# Changes to a minibinder against LptA

The target was the bacterial lipopolysaccharide transport periplasmic protein LptA.

Target sequence: MTAAERRQPGRGTRAMRAGTSRRKGRCRWWWLPVLLVLVAATASAQEGGLTTHDSSLPIEVTADRLTVEQNNRVATFAGNVEAVQGELVLRADEVRVSYVFGEEQANPAQVIRRIEAEGNVVITTPQETAKAQRAVYDVAAGTIRLEGEVVLVRGENVVEGARLDIDLGAGRAVMVAGAESGARVRATFVPAKEESAER

Starting binder sequence: MDEDEESEEEFEVYDFEKGRYIPVRVKIHRVGDTLILIVFIEGRPPFKFKIRPKSNGTLEIDMGGKSIDIDLLLQILEEILKRQ

Backbone model:
Amino acid sequence: MTAAERRQPGRGTRAMRAGTSRRKGRCRWWWLPVLLVLVAATASAQEGGLTTHDSSLPIEVTADRLTVEQNNRVATFAGNVEAVQGELVLRADEVRVSYVFGEEQANPAQVIRRIEAEGNVVITTPQETAKAQRAVYDVAAGTIRLEGEVVLVRGENVVEGARLDIDLGAGRAVMVAGAESGARVRATFVPAKEESAER
Amino acid sequence: MDEDEESEEEFEVYDFEKGRYIPVRVKIHRVGDTLILIVFIEGRPPFKFKIRPKSNGTLEIDMGGKSIDIDLLLQILEEILKRQ
């Protein structure tokens, strides 16, 4: 049975109206206070980076102290916190885990909603090291946000900014400058020159 | 007589890595205000931690410096507290 769905052929490739140049002269178009630097993870051939992380793996945590607030459904790990998920290792002074049970669970296989790290945050993968003052891992959304003097190191390359947004589903990471005047993203790339000469 | 009560609970929790419910057995010892839990999960060494309940629903937990799968920990705590 063939249901011939008629198409709307109303969109030819009538795309372009070149030549409407408007003018003027606004070269000083606000260099924008927010400079976005795309840190492209070439993870298509490499595993173990921030953008290729498998968020479905178990999370194991070690800390000096654990407190659970039953009414708010928050578990707080404090003191020398280390959280491990696959090859991703997070270290921080404190980690708060928000969780759900029962009717509030959209997915019975998903207990943890959100993981928030605070203080001397260091995230390490085989490919990268990221440092920040705070991090938020939204497990359901598959996103990680680092804030507060963020430094991302991959090999000898360094990218610095106020915030790093990672979308695990898209495999994308974006470094953003702060909102204060004069804030900028800084990137230092080191060519692999000395290694080639040595061999 | 001290009320050093020993009890044992059995229930299931969801193991996200295996994608199924797994059985958990917990021995519970009460010593004063502290609950001492010894948790048995097939294929893992026994895990021990201490719980000191406080007012307002807050729990202080001592894991003895050991790591644990957060998903398992939270499910186990929820089940134990429902039965206490």

All structures and binding effects described here were computed, and none was measured.

## The binder's strands

The predicted interaction between the target and the V26L mutant suffered, so the starting design remained the template. Neither valine nor leucine at this position on the binder's second strand made steady contact with LptA. Elsewhere, binder Leu59 lost its packing against target Gln70 and two other contacts appeared, but these shifts did not clearly explain the result.

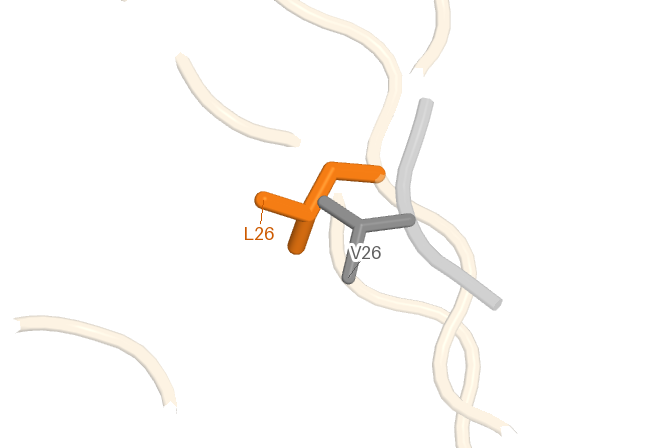
V26L, with no target residue near enough to draw, in the close-up colours of gray for the old side chain, orange for the new and blue for the target. In every panel, a dashed line is a polar contact in that particular model; some don't hold up in repeat predictions, and the text doesn't count them.

Versus the template, Y14W/I61D was probably the weaker binder. Trp14, on the binder's first strand, only grazed target Ala109. On its fifth strand, Ile61 had formed a backbone hydrogen bond with target Leu66 and packed against target Leu66 and Val68. Aspartate kept only the hydrogen bond. A charge beside two hydrophobic side chains was a plausible cost, although the changes were not separated.

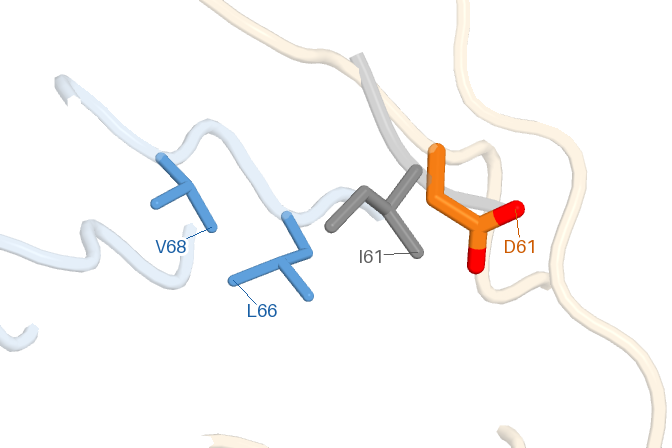
I61D with target Leu66 and Val68.

## The helix and the loop leading into it

I61W/K66I/D69H/L74M impaired predicted binding. Binder Trp61 still packed against target Leu66 but no longer against Val68. In the binder's loop, Ile66 stayed marginal and His69 settled against target Pro58 and Glu60. On the helix, Met74 kept leucine's contact with target Tyr99 but traded Val111 for Ala75. The larger ring at 61 or the more flexible chain at 74 may have fitted poorly.

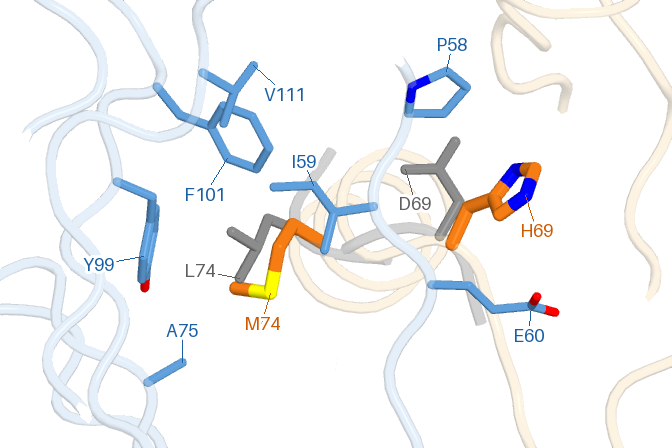
L74M and D69H with target Pro58, Ile59, Glu60, Ala75, Tyr99, Phe101 and Val111.

With D69R/I70S/L74F/L77I, predicted affinity fell sharply. Binder Ile70 had filled a hydrophobic patch made of target Ile59, Val61, Phe77, Val97 and Ile112. Serine added a hydrogen bond to the target Ile59 backbone but packed only against Ile112. Binder Phe74 reached more of the patch than leucine had, Arg69 lay against target Glu60, and Ile77 hardly touched LptA. The small polar side chain at 70 was a likely culprit, though it was never tested alone.

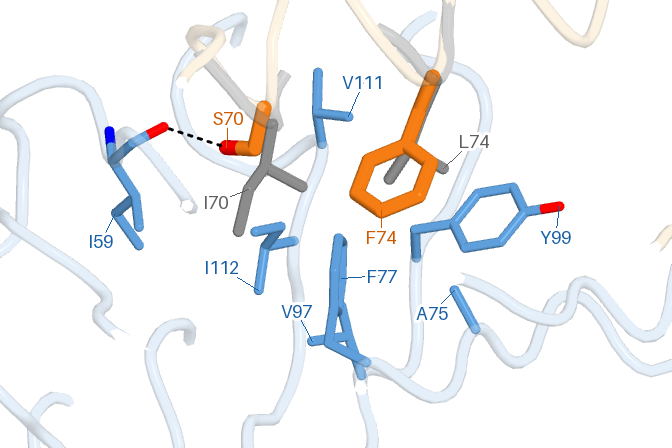
L74F and I70S with target Ile59, Ala75, Phe77, Val97, Tyr99, Val111 and Ile112.

## Around target Val68 and Ile112

In terms of predicted binding, L59A was neither a gain nor a loss, and the template kept leucine. Alanine at this position on the binder's fifth strand gave up the packing against target Gln70 but preserved the backbone hydrogen bond with target Val68. That suggested the leucine side chain contributed little.

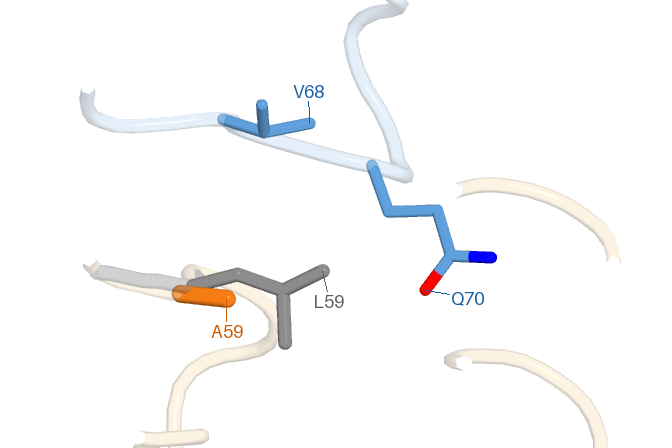
L59A with target Val68 and Gln70.

When L77A was modeled, the complex was destabilized. Leu77, on the binder's helix, had only brushed target Val68, and alanine made no steady contact. Binder Glu78 gained hydrogen bonds to target Gln70 and Tyr99, while binder Leu59 lost its packing against Gln70. The leucine may have supported the binder's own structure, since its slight contact with LptA hardly accounted for the loss.

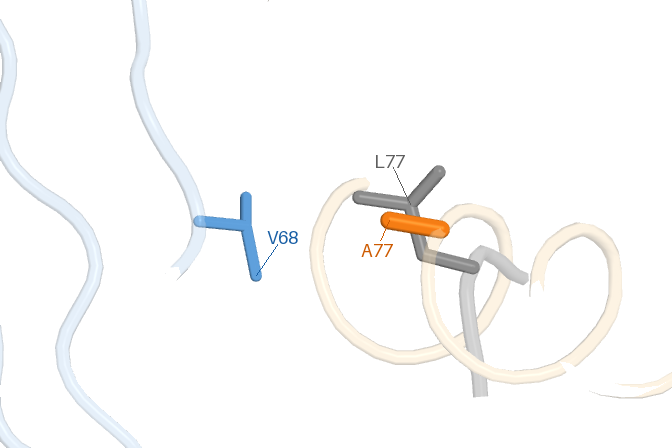
L77A with target Val68.

The modeled interaction with LptA benefited from D71Q, and this mutant became the template. Both aspartate and glutamine at this position on the binder's helix packed against target Ile112, so no new contact explained the gain. A neutral amide is easier to shield from water than a carboxylate, which may have suited the rim of the hydrophobic patch.

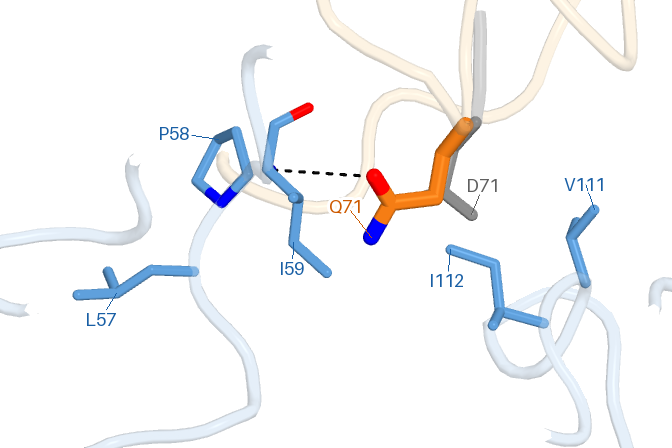
D71Q with target Leu57, Pro58, Ile59, Val111 and Ile112.

Compared with the new template, I61V was probably an equally good binder, and it was not adopted. The shorter side chain lost contact with target Val68 but kept both the packing and the backbone hydrogen bond with target Leu66. A compact aliphatic residue at binder position 61 therefore seemed sufficient, even without reaching Val68.

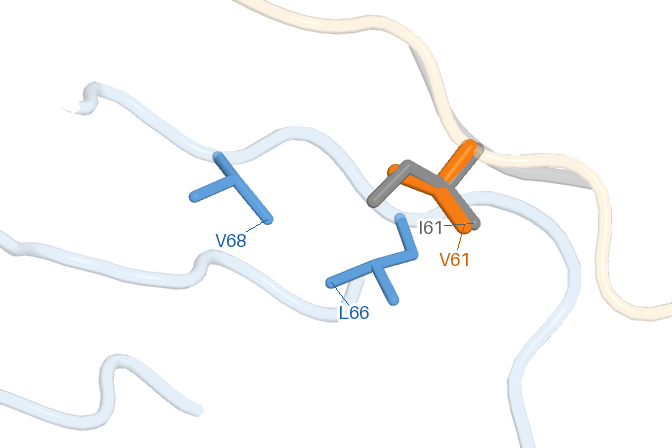
I61V with target Leu66 and Val68.

I61H/G65S/D69H/Q75E severely impaired predicted binding. Binder His61 held the backbone hydrogen bond but, like aspartate earlier, packed against neither target Leu66 nor Val68. In the binder's loop, Ser65 remained peripheral and His69 rested on target Pro58. Glu75 kept glutamine's contacts with target Phe101 and Val111 but brought a charge to them, and binder Gln71 lost target Ile112. Polarity at 61 and charge at 75 could both have contributed.

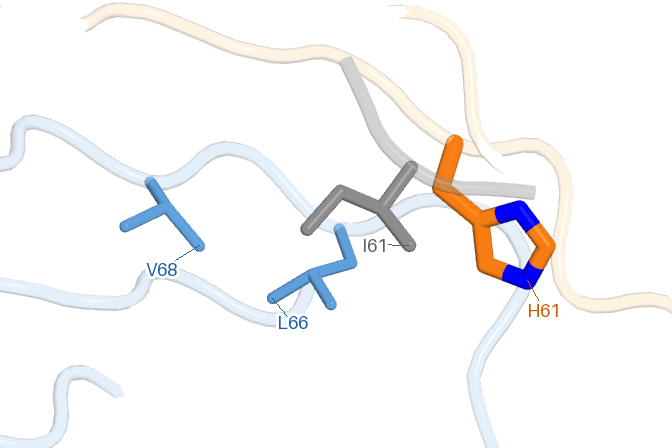
I61H with target Leu66 and Val68.

With I70L, affinity was expected to stay put, and the template was unchanged. Leucine at the start of the binder's helix packed against the same target residues as isoleucine: Ile59, Val61, Phe77, Val97 and Ile112. The backbone hydrogen bond with target Ile59 also remained. The patch apparently accepted either branching pattern in a hydrophobic side chain of this size.

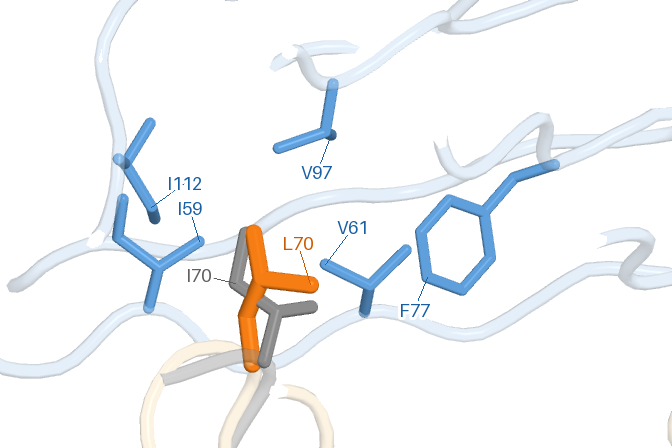
I70L with target Ile59, Val61, Phe77, Val97 and Ile112.

## The target's loops and the Tyr99 surface

For predicted binding, D2N/F16L was an improvement over the template, and both changes were carried forward. Binder position 2 had no steady contact with LptA as either aspartate or asparagine. Leu16, in a binder loop, packed against target Ala109 just as phenylalanine had. These contacts did not explain the gain or show which change produced it.

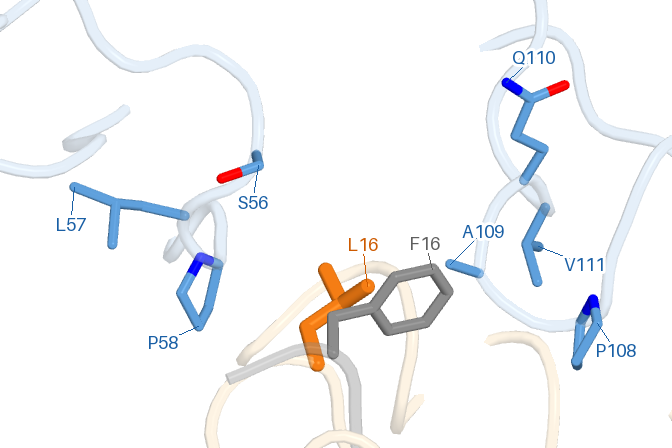
F16L with target Ser56, Leu57, Pro58, Pro108, Ala109, Gln110 and Val111.

Modeling L74Y/L77F strongly destabilized the complex. Binder Leu74 had packed against target Tyr99, Phe101 and Val111. Tyrosine gained a hydrogen bond to the target Val100 backbone but lost Phe101, and binder Phe77 only grazed target Val68. Binder Gln75 also came away from target Phe101 and Val111, and binder Tyr21 from target Pro108. The bulkier rings may have disturbed how the helix sat on LptA.

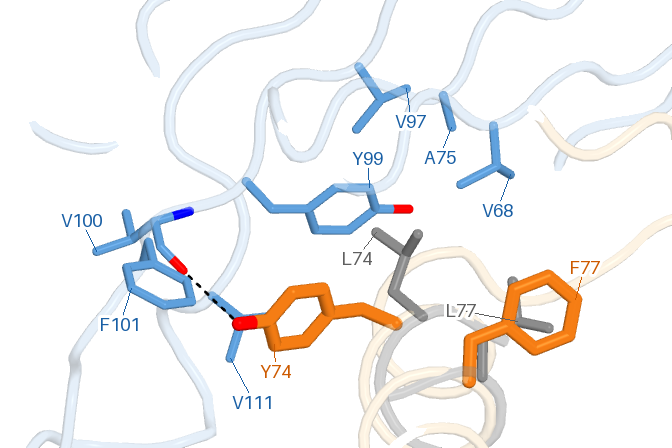
L74Y and L77F with target Val68, Ala75, Val97, Tyr99, Val100, Phe101 and Val111.

## Both ends of the paired strand and the adjoining helix

The predicted interaction between the target and G57D/S67R/I70V/L73F benefited, and all four changes entered the template. Binder Asp57 kept glycine's backbone hydrogen bond with target Gln70 and added packing and hydrogen bonds to the turn at Gln70 and Asn71. Binder Arg67 replaced serine's hydrogen bond to target Glu60 with packing against Glu60 and Thr62 and a salt bridge to Glu82.

On the binder's helix, Val70 retained target Val61, Phe77 and Ile112 but no longer packed against Ile59 or Val97. Binder Phe73 rested on target Leu66, which leucine had only brushed. The added contacts plausibly outweighed the lost ones, but no single change could be credited.

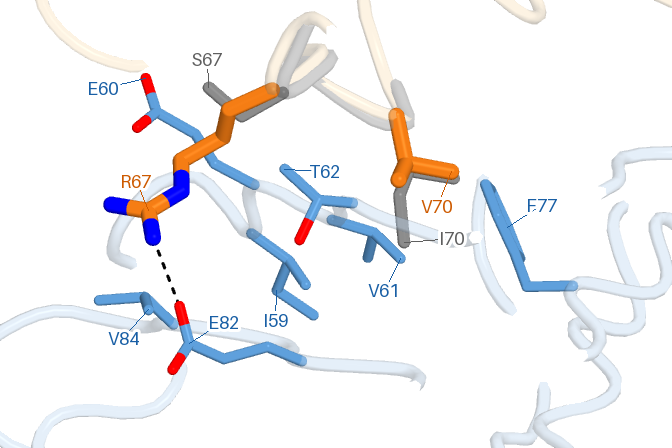
I70V and S67R with target Ile59, Glu60, Val61, Thr62, Phe77, Glu82 and Val84.

Versus this template, V70I/L74N was probably a much weaker binder. Restoring isoleucine at binder position 70 recovered the packing against target Ile59 and Val97. Binder Asn74 kept target Tyr99 and formed a hydrogen bond with target Gln110, but lost Phe101 and Val111. Since isoleucine had served in earlier templates, the polar residue on this hydrophobic surface was the likelier cause.

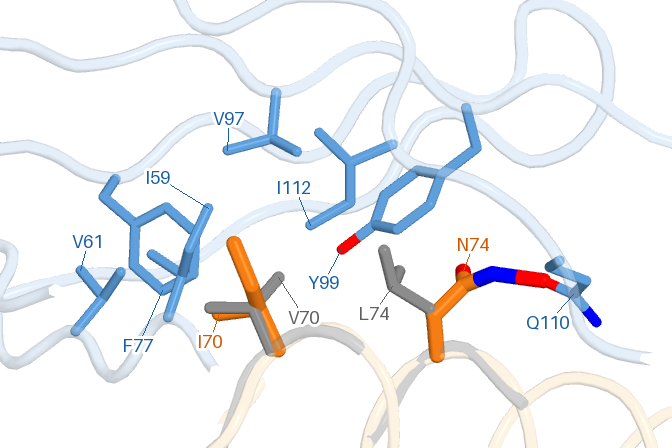
V70I and L74N with target Ile59, Val61, Phe77, Val97, Tyr99, Gln110 and Ile112.

Y14D/L59T greatly impaired predicted binding. In this template, binder Tyr14 packed against target Pro108 and Ala109, whereas aspartate scarcely reached them, and binder Tyr21 lost Pro108 too. Binder Thr59 kept the backbone hydrogen bond with target Val68 but lost the packing against Gln70. Alanine had lost that same contact without penalty in an earlier template, which pointed toward position 14 without clearing the threonine.

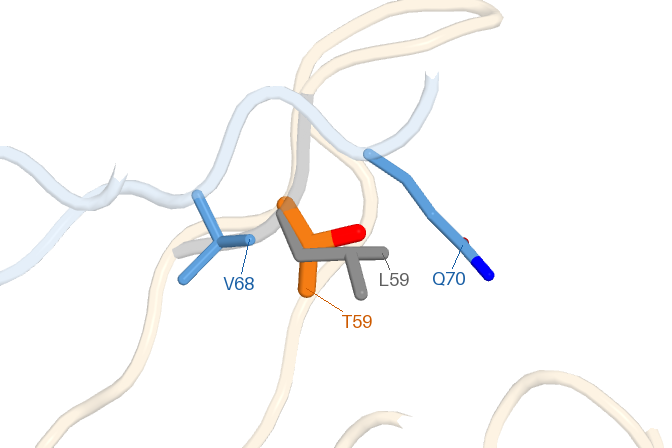
L59T with target Val68 and Gln70.

## The Glu82 and Pro108 edges

With K66E/R67M, affinity was predicted to stay about the same, so the template was kept. Binder position 66 only skimmed target Val61 and Thr62 with either charge. Binder Met67 gave up the salt bridge but packed across target Glu60, Val61, Thr62, Glu82 and Val84. The salt bridge thus appeared dispensable, perhaps because broader packing made up for it.

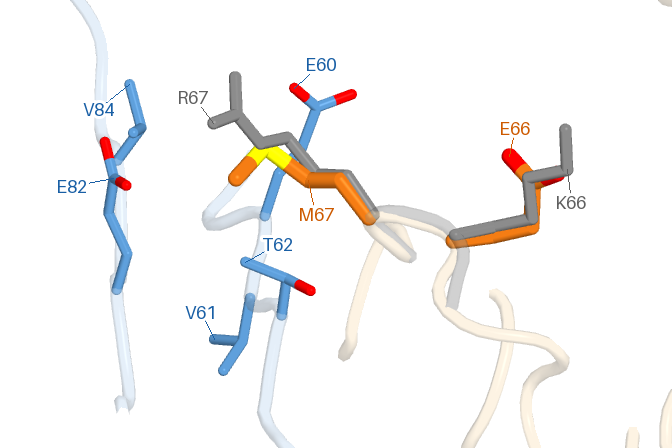
R67M and K66E with target Glu60, Val61, Thr62, Glu82 and Val84.

In terms of computed binding, Y14K/L59V/L77Y/E78S was a step backward. Binder Lys14 kept target Pro108 but lost Ala109, Val59 packed against target Val68 instead of Gln70, and Tyr77 matched leucine's contact with Val68. Binder Ser78 still touched target Phe101 but lacked glutamate's salt bridge to target Arg73. Binder Leu74 and Gln75 also lost Phe101, so a looser hold by the helix may have been part of the cost.

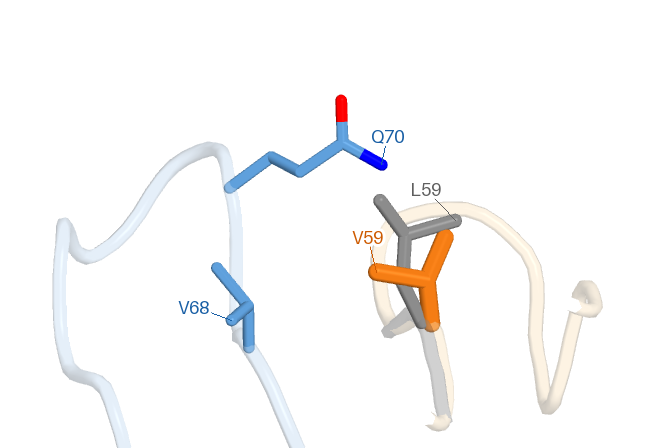
L59V with target Val68 and Gln70.

When Y14W/L16M/R67H/Q71F was modeled, the complex was destabilized. Binder Trp14 lost target Ala109, and Met16 traded target Pro58 for Ser56. Binder His67 added packing against target Val61 and formed a hydrogen bond with Glu82 in place of the salt bridge. Binder Phe71 spread from target Val111 onto Pro108 and Ala109, while binder Leu74 and Gln75 lost Val111. The new ring may have crowded out its neighbours, though its effect was not isolated.

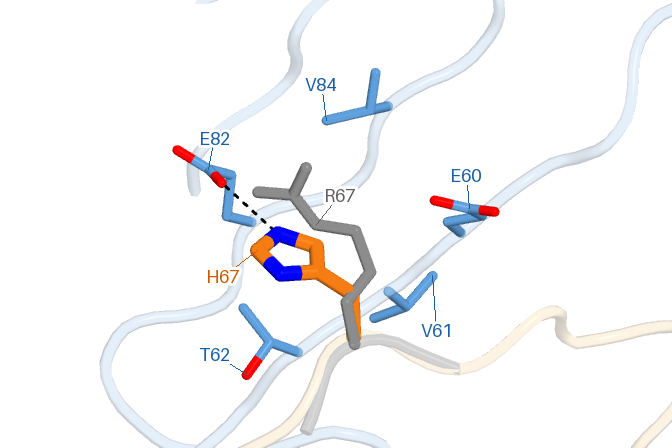
R67H with target Glu60, Val61, Thr62, Glu82 and Val84.

## What LptA wanted from a binder

The best design carried D2N/F16L/G57D/S67R/I70V/D71Q/L73F. It was predicted to bind far better than the starting design, and its interface was modeled with confidence.

Final binder sequence: MNEDEESEEEFEVYDLEKGRYIPVRVKIHRVGDTLILIVFIEGRPPFKFKIRPKSNDTLEIDMGGKRIDVQLFLQILEEILKRQ

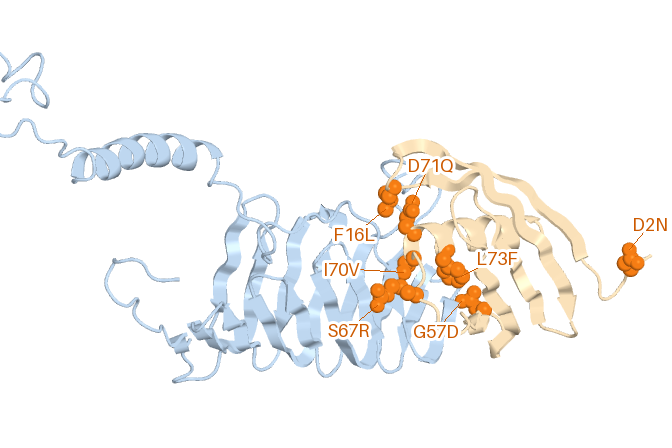
The whole final complex, with the target pale blue, the binder pale orange and the side chains that differ from the start as orange spheres.

The predictions favored a binder that paired its backbone with the target stretch from Ile59 to Gln70, through binder positions 57, 59, 61, 68 and 70, and covered the neighbouring hydrophobic surface with a helix. Binder position 61 suited isoleucine or valine against target Leu66. Position 70 suited isoleucine, leucine or valine against target Val61, Phe77 and Ile112. Leucine was favored at 74, against target Tyr99, Phe101 and Val111, and at 77, beside target Val68. Every mutant that replaced either leucine fared worse, although only L77A was tested alone.

At the rim, the predictions favored glutamine over aspartate at binder position 71, and a long side chain, arginine or methionine, at 67. Asp57, Phe73 and Leu16 arrived in favorable combinations, with their individual contributions unknown. Tyr14 beside target Pro108 and Glu78 beside target Arg73 looked worth keeping, while position 59 tolerated alanine.

The predictions argued against polar or charged side chains at binder positions 61, 70 and 74, bulky rings at 61, 74 and 77, and trimming 77 to alanine, though most of that evidence came from combined changes. Mutants that gained hydrogen bonds while losing hydrophobic packing at 70 or 74 were predicted to bind much more weakly.